# Substitutions in an antibody Fv against a bacterial transcriptional regulator

A glutamine on a target helix stood out in this site, with residues from two heavy-chain loops gathered around it. The target was a putative bacterial transcriptional regulator (possibly just one domain), and the binder was an antibody Fv. All structures and binding outcomes here were predicted, not measured.

Target sequence: MPIIVRLDVMLARRKVRSIELAQAIGISETNISLLKSGKVKAIRFSTLEAICRYLQCQPGDLLEYEPEEASSERPARSETVASG

Starting design: VH: QVQLVQSGAEVKKPGASVKVSCKASGYSSKYSQFSWVRQAPGQGIEWMGWITSYKGFINYAQKVQGRVTMTTDRSTSTAYMDLRSLRSDDTAVYYCARGIYVETPGGDYYTGVDVWGQGTTVTVSS VL: DVVMTQSPLSLPVTLGQPASISCRSSQSLDFGAGISELNWFQQRPGQSPRRLIYKVSSRDSGVPDRFSGSGSGTDFTLKISRVEAEDVGFYYCMQTLDIPRTFGGGTKVEIK

Modelled complex:
Amino acid sequence: MPIIVRLDVMLARRKVRSIELAQAIGISETNISLLKSGKVKAIRFSTLEAICRYLQCQPGDLLEYEPEEASSERPARSETVASG
Amino acid sequence: QVQLVQSGAEVKKPGASVKVSCKASGYSSKYSQFSWVRQAPGQGIEWMGWITSYKGFINYAQKVQGRVTMTTDRSTSTAYMDLRSLRSDDTAVYYCARGIYVETPGGDYYTGVDVWGQGTTVTVSS
Amino acid sequence: DVVMTQSPLSLPVTLGQPASISCRSSQSLDFGAGISELNWFQQRPGQSPRRLIYKVSSRDSGVPDRFSGSGSGTDFTLKISRVEAEDVGFYYCMQTLDIPRTFGGGTKVEIK
Repeated sequence: MPIIVRLDVMLARRKVRSIELAQAIGISETNISLLKSGKVKAIRFSTLEAICRYLQCQPGDLLEYEPEEASSERPARSETVASG
Repeated sequence: QVQLVQSGAEVKKPGASVKVSCKASGYSSKYSQFSWVRQAPGQGIEWMGWITSYKGFINYAQKVQGRVTMTTDRSTSTAYMDLRSLRSDDTAVYYCARGIYVETPGGDYYTGVDVWGQGTTVTVSS
Repeated sequence: DVVMTQSPLSLPVTLGQPASISCRSSQSLDFGAGISELNWFQQRPGQSPRRLIYKVSSRDSGVPDRFSGSGSGTDFTLKISRVEAEDVGFYYCMQTLDIPRTFGGGTKVEIK
């Protein structure tokens, strides 16, 4: 699926644990895990809005488009320097 | 192991308030969630809302929004449900229920127990 | 609100025979991964509710394997393969996808 969910990135950036987000927006812990692992085939706009409101982010911070051809053309490179 | 003991039956007049307590004994978790439901005589179960121990996240059913306040007291491991402006159709058995979460080594959470209180009968009559 | 509709309202059964309870939701309970947020509860006479099944088909600890759940989307079924005397009481489905959480109207199981 060429849409990639980056919820793990935003959780780390905001230092928010999955269980905190789950409780804050009323979604089961299992469903948060499915979002984090990219196993969902859909996301409700109401869920997206609740996540954005709690994590103080935009939908574009949570969703990326990665065309399959483009992803296969991006060979692994040296890591970017992590900024802390 | 974990037990939820609710406060005793209440008889109230229309317009009064009732505060039901739900005391947890035994194991306590940072991420506990206390849910409240009610069951009117001869009727099904109606969800009223929940409150979490961590940061006090709250969700109320719209039917009781504005009349209900849910709180917790972590020092006594007790949850409270306060229902105001009582009407005769608030007559019901009120239940609390608590979910307990245990963090796994992978950072996910496992729900250990679905524990229910014994119920509290609230009767609202003129 | 998600409306949960159960049938039948009353289910008289013969001991040792199967029983089947239907639950339908006014909208899909699938979060987005093919698994629906549907639970089943049992309430024996004079007792508090007890969860039997979560996420359609997963039995809680201590629930006999004669209880099974199935379904997807908007259509769900609770089955008791061989009804025992202790199975008398009310059964409720509940959705946990949306807020407020909502229950079905209940099905009374009794021995005829």

HC and LC mark the binder's heavy and light chains, each numbered sequentially. Every mutant was built on the best design so far.

## The helix and loop from target Ile19 to Gly26

LC R101Y, in CDR-L3, came out behind in the prediction. The arginine had hydrogen-bonded to the backbone of target Gly26, and with tyrosine the complex could not be placed reliably. A long, flexible donor suits an exposed backbone carbonyl, which a rigid ring probably could not reach in the same way.

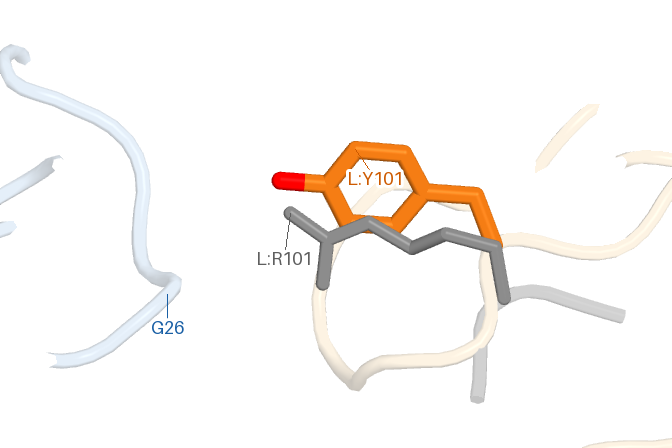
LC R101Y beside target Gly26, with the old side chain gray, the new one orange and the target blue. In every panel, a dashed line is a polar contact in that particular model; the discussion ignores those that don't recur across predictions.

With HC Y31G, in CDR-H1, the modelled interface deteriorated. Tyrosine had rested against target Ile19 and made a backbone hydrogen bond to target Gln23, whereas glycine only grazed that glutamine. New contacts nearby apparently did not make up for uncovering the hydrophobic isoleucine.

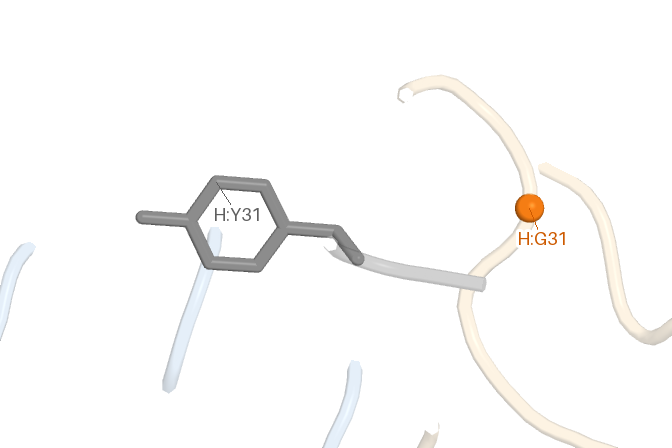
HC Y31G, with the old binder laid onto the new pose.

## CDR-L1 and CDR-H1

The CDR-L1 pair LC D30E and LC G32M gave a predicted loss. Neither acid at LC position 30 held a lasting contact. LC Gly32 had made a backbone-to-backbone hydrogen bond with target Lys41, which methionine exchanged for packing against target Leu34 and Val40. Glycine may have let the backbones approach closely, although neither substitution was tested alone.

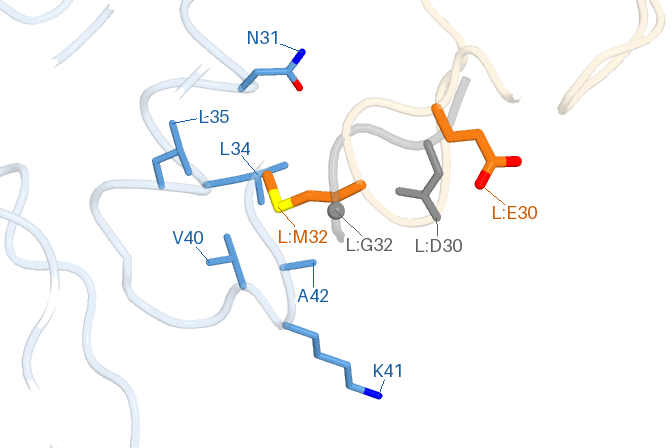
LC G32M and LC D30E with target Asn31, Leu34, Leu35, Val40, Lys41 and Ala42.

HC Y31S fell behind the starting design in the prediction. Serine preserved the backbone hydrogen bond to target Gln23 but lost the packing against target Ile19. Since keeping that bond was not enough, the ring's broad nonpolar surface was probably what both serine and glycine lacked.

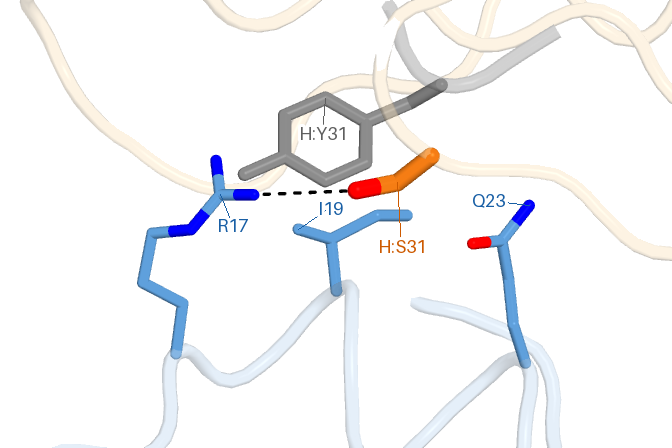
HC Y31S with target Arg17, Ile19 and Gln23.

LC D30A left the prediction essentially unchanged and was not kept. Neither side chain engaged the target consistently, suggesting that this charge was dispensable. Some HC contacts around target Glu20 and Gln23 rearranged without net benefit.

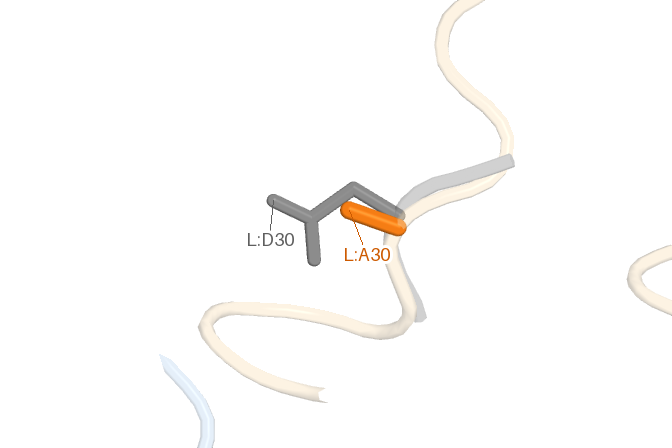
LC D30A in CDR-L1.

Combining HC Y31Q with LC S28T produced a predicted loss. In CDR-L1, a faint touch on target Arg44 became a backbone hydrogen bond. HC Gln31 kept the backbone bond to target Gln23 but did not cover target Ile19. The two effects could not be separated, though the result again fitted a need for the ring.

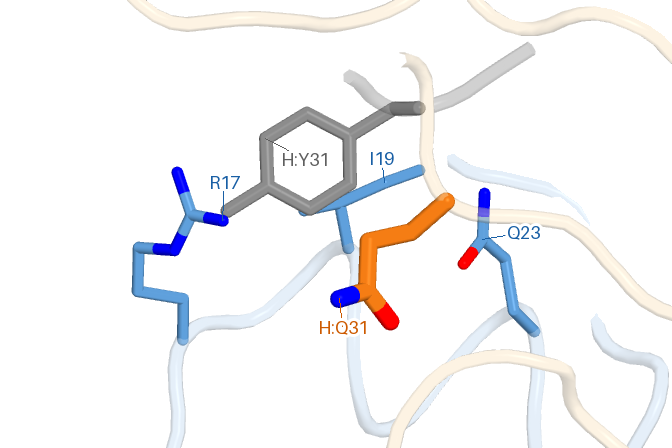
HC Y31Q with target Arg17, Ile19 and Gln23.

For LC D30N, the prediction was about level with the start. Asparagine formed no persistent contact, just as aspartate had formed none. The pose shifted, bringing HC Ser32 and HC Gln33 into hydrogen bonds with target Gln23 while HC Phe57 let go of it. The substitution was not carried forward.

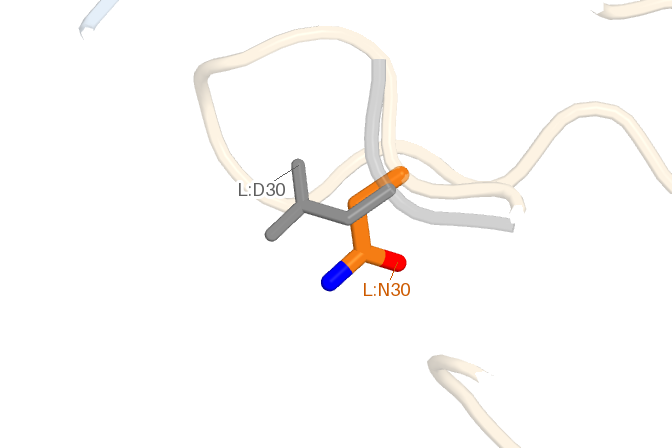
LC D30N in CDR-L1.

HC S32E together with LC S28D made no appreciable predicted difference. HC position 32, in CDR-H1, only brushed target Gln23 before and after. LC Asp28 gained a backbone hydrogen bond to target Arg44, but no salt bridge appeared despite the opposite charges. The starting design remained the best design so far.

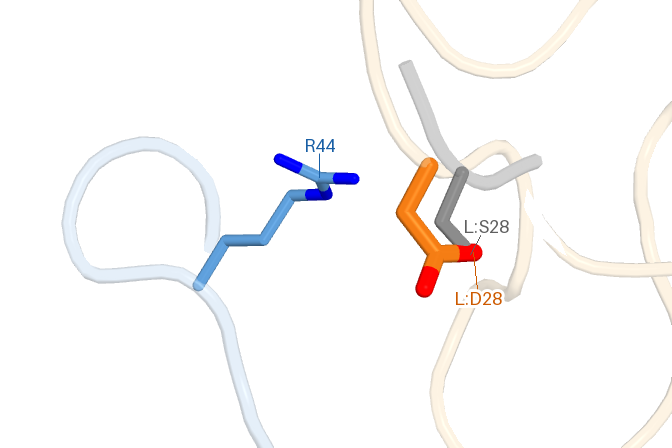
LC S28D beside target Arg44.

The modelled interface deteriorated with LC A33V, in CDR-L1. Alanine and valine both lay against target Leu34 and Val40, so the contacts did not explain the loss. One possibility was that a branched side chain fitted the loop poorly.

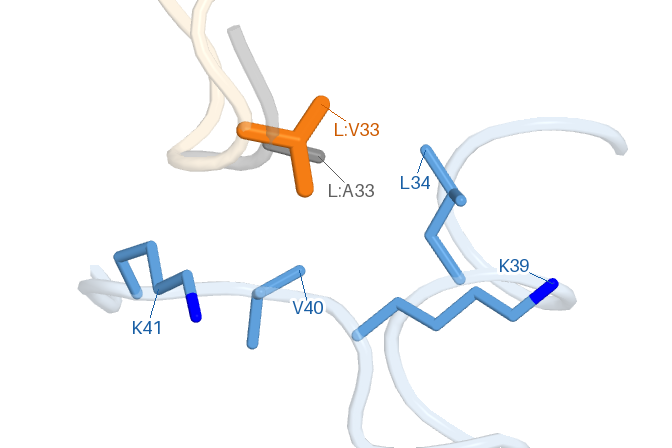
LC A33V with target Leu34, Lys39, Val40 and Lys41.

## Around target Arg44 and Ser28 to Asn31

LC L97F, in CDR-L3, brought a large predicted loss. Leucine had leaned on target Arg44, whose side chain offers nonpolar surface as well as charge. The mutant had no dependable pose, perhaps because the wider, stiffer ring did not fit there.

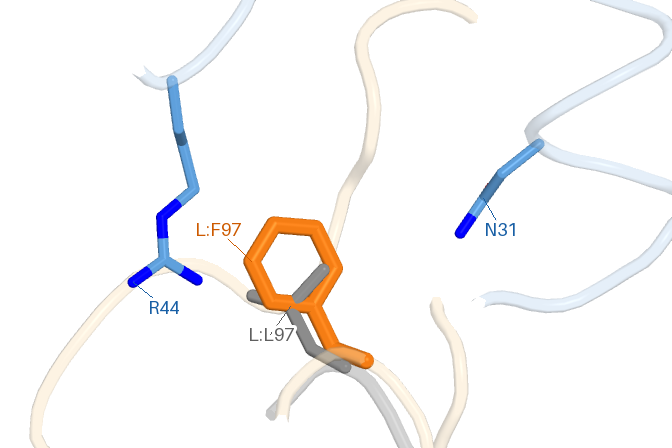
LC L97F with target Asn31 and Arg44.

In CDR-H3, HC Y101H came out roughly even in the prediction and was not retained. Histidine kept the tyrosine's contact with target Ile19 but not the one with target Glu29, while LC Gln27 gained a hydrogen bond to target Arg44. A smaller ring seemed sufficient here.

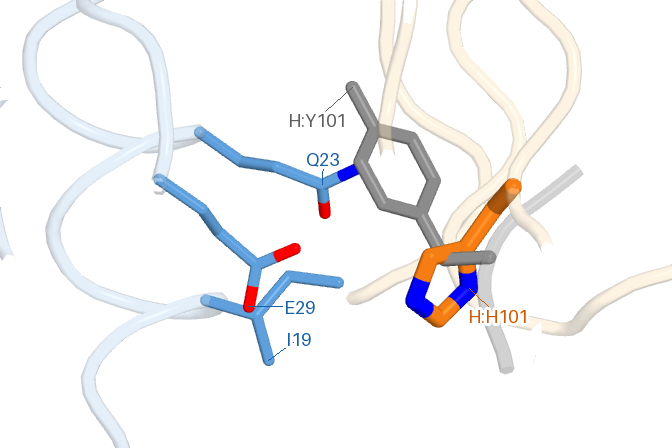
HC Y101H with target Ile19, Gln23 and Glu29.

The mutant carrying HC Q33F and LC L97G finished far behind in the prediction. The CDR-H1 glutamine had only skimmed target Gln23, the leucine had packed against target Arg44, and no trustworthy arrangement emerged after their replacement. Stripping the leucine side chain, adding a ring near polar groups, or both could have been responsible.

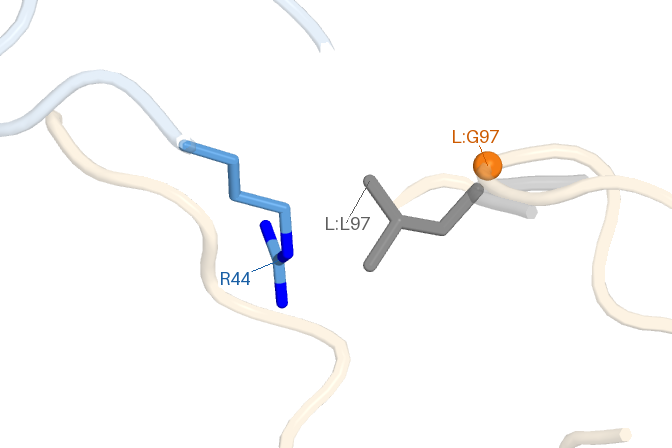
LC L97G near target Arg44, with the mutant laid onto the earlier design's pose.

With LC E37L, in CDR-L1, the modelled interface deteriorated sharply. Glutamate had hydrogen-bonded to target Ser28 and Asn31, and the mutant's placement was uncertain. A leucine side chain cannot accept hydrogen bonds, so it probably left this polar patch without a partner.

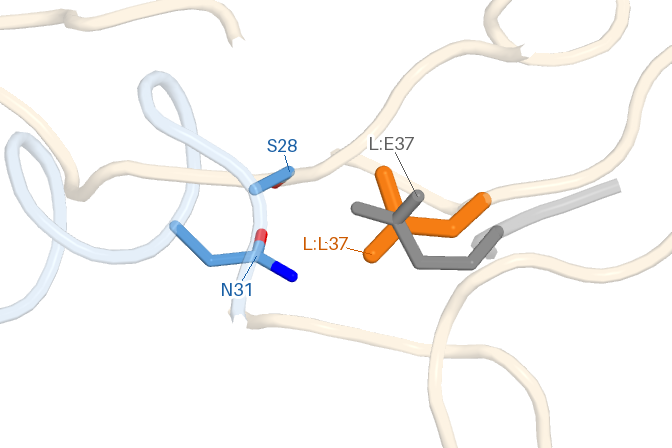
LC E37L near target Ser28 and Asn31, with the mutant laid onto the earlier design's pose.

## The HC loops along target Arg17 to Ala24

HC F57Y, in CDR-H2, came out ahead in the prediction and became the best design so far. Phenylalanine had touched target Glu20, Gln23, Ala24 and Tyr54, while tyrosine kept only the target's Ala24 and Tyr54. HC Gln33 and HC Trp50 gained hydrogen bonds to the target backbone at Gln23 and Ala24, respectively. HC Tyr31 exchanged its backbone bond to target Gln23 for packing against target Glu20.

The added hydroxyl may have suited this partly polar surface, but it made no hydrogen bond to the target. Similar rearrangements had accompanied the neutral LC D30A, so the contacts did not fully explain the gain.

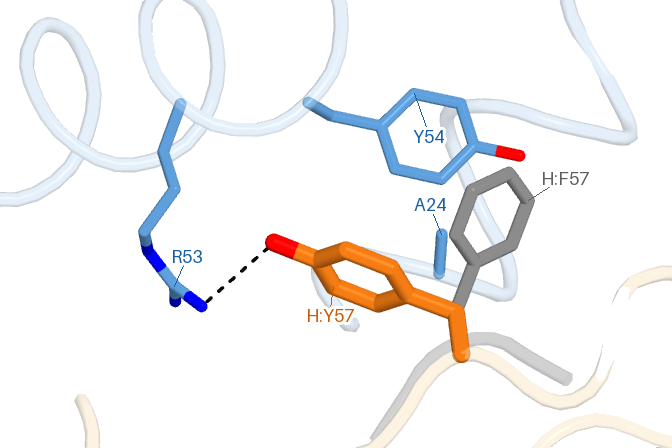
HC F57Y with target Ala24, Arg53 and Tyr54, the old binder laid onto the new pose.

On that background, HC D108Y plus HC Y109F, both in CDR-H3, gave a large predicted loss. The aspartate had held no stable contact, and its replacement packed against target Ile19. HC Tyr109 had lain against target Glu29, but phenylalanine found no regular partner. The hydrogen bonds recently gained by HC Gln33 and HC Trp50 also disappeared, suggesting that the pair altered how the whole HC sat.

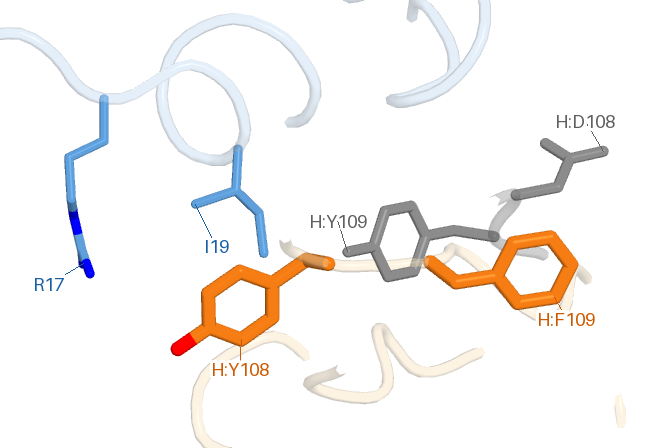
HC D108Y and HC Y109F with target Arg17 and Ile19, the old binder laid onto the new pose.

HC Q33R with LC L97I gave a predicted gain, and both joined HC F57Y in the best design so far. Arginine kept the glutamine's hydrogen bond to the backbone of target Gln23, and isoleucine kept the leucine's packing against target Arg44. HC Tyr109 recovered a hydrogen bond to target Arg17 and contact with target Ile19.

Unlike the earlier replacements at these positions, these preserved a flexible donor and a medium-sized aliphatic group, which plausibly allowed a finer fit. Neither could be credited alone.

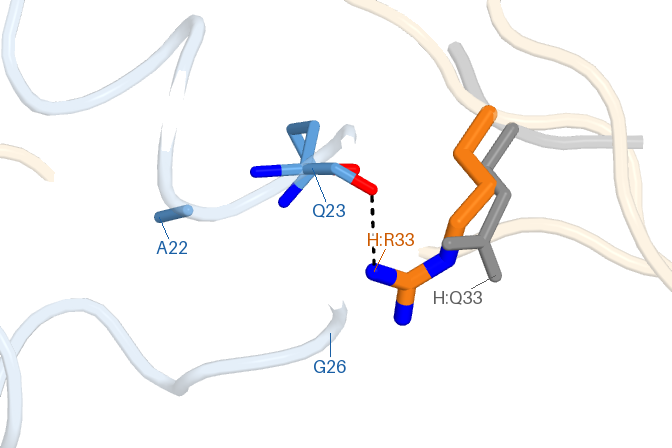
HC Q33R with target Ala22, Gln23 and Gly26.

HC D108S came out far behind that design in the prediction. Serine made only glancing contact with target Ile19 and Glu29, where aspartate had made nothing lasting, and HC Arg33 and HC Trp50 lost their bonds to the target backbone. Both mutants lacking HC Asp108 thus suffered similar disruption. The aspartate may have shaped CDR-H3 or supplied a useful charge, though its direct contacts offered no explanation.

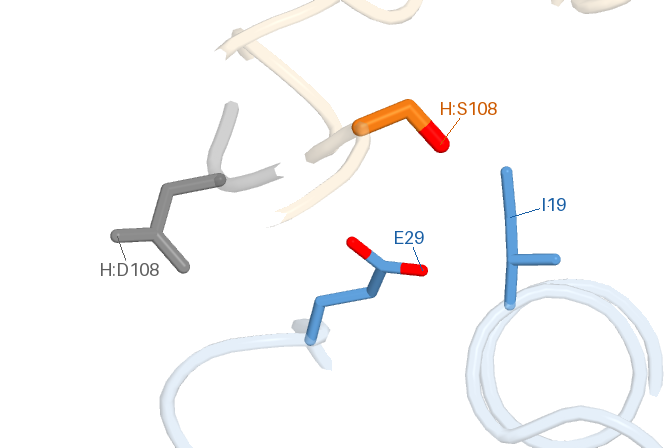
HC D108S with target Ile19 and Glu29, the old binder laid onto the new pose.

## The interface as a whole

The best design overall carried HC Q33R, HC F57Y and LC L97I. It came out far ahead of the start in the prediction, with moderate confidence in its modelled interface.

Final design: VH: QVQLVQSGAEVKKPGASVKVSCKASGYSSKYSRFSWVRQAPGQGIEWMGWITSYKGYINYAQKVQGRVTMTTDRSTSTAYMDLRSLRSDDTAVYYCARGIYVETPGGDYYTGVDVWGQGTTVTVSS VL: DVVMTQSPLSLPVTLGQPASISCRSSQSLDFGAGISELNWFQQRPGQSPRRLIYKVSSRDSGVPDRFSGSGSGTDFTLKISRVEAEDVGFYYCMQTIDIPRTFGGGTKVEIK

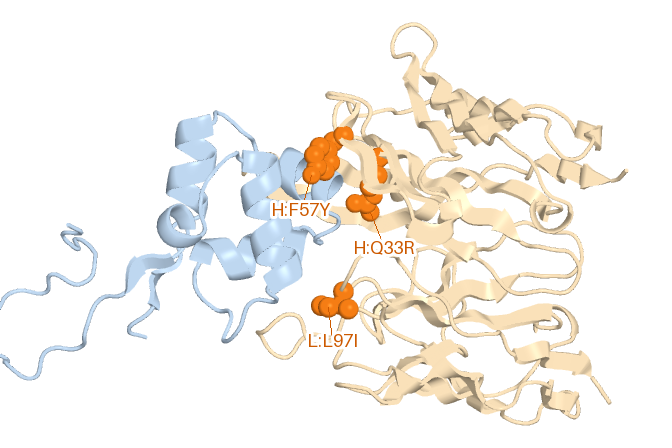
The final complex, with the target pale blue, the binder pale orange and the side chains of HC Q33R, HC F57Y and LC L97I as orange spheres.

Along the target helix from Ile19 to Ile25, the predictions favored aromatic cover and donors to the backbone. HC Tyr31 outperformed glycine and serine over target Ile19, while HC position 101 accepted tyrosine or histidine. Tyrosine was preferred to phenylalanine at HC position 57. HC Arg33, HC Trp50 and LC Arg101 bonded to the target backbone at Gln23, Ala24 and the adjoining Gly26. Salt bridges from HC Lys55 to target Glu20 and from HC Glu103 to target Arg17 were present at the start and finish, but were never tested.

On the LC side, the predictions favored glutamate at position 37 facing target Asn31, and leucine or isoleucine at position 97 against target Arg44. They also favored small residues at LC position 33 and probably 32, beside the untested LC Phe31, which covered target Ile27, Leu35 and Val40. The things to avoid, by these predictions, were extra bulk at those small positions, a ring at LC position 97, hydrophobic or aromatic replacements for LC Glu37 and LC Arg101, and removal of HC Asp108, even though it had no steady hold on the target.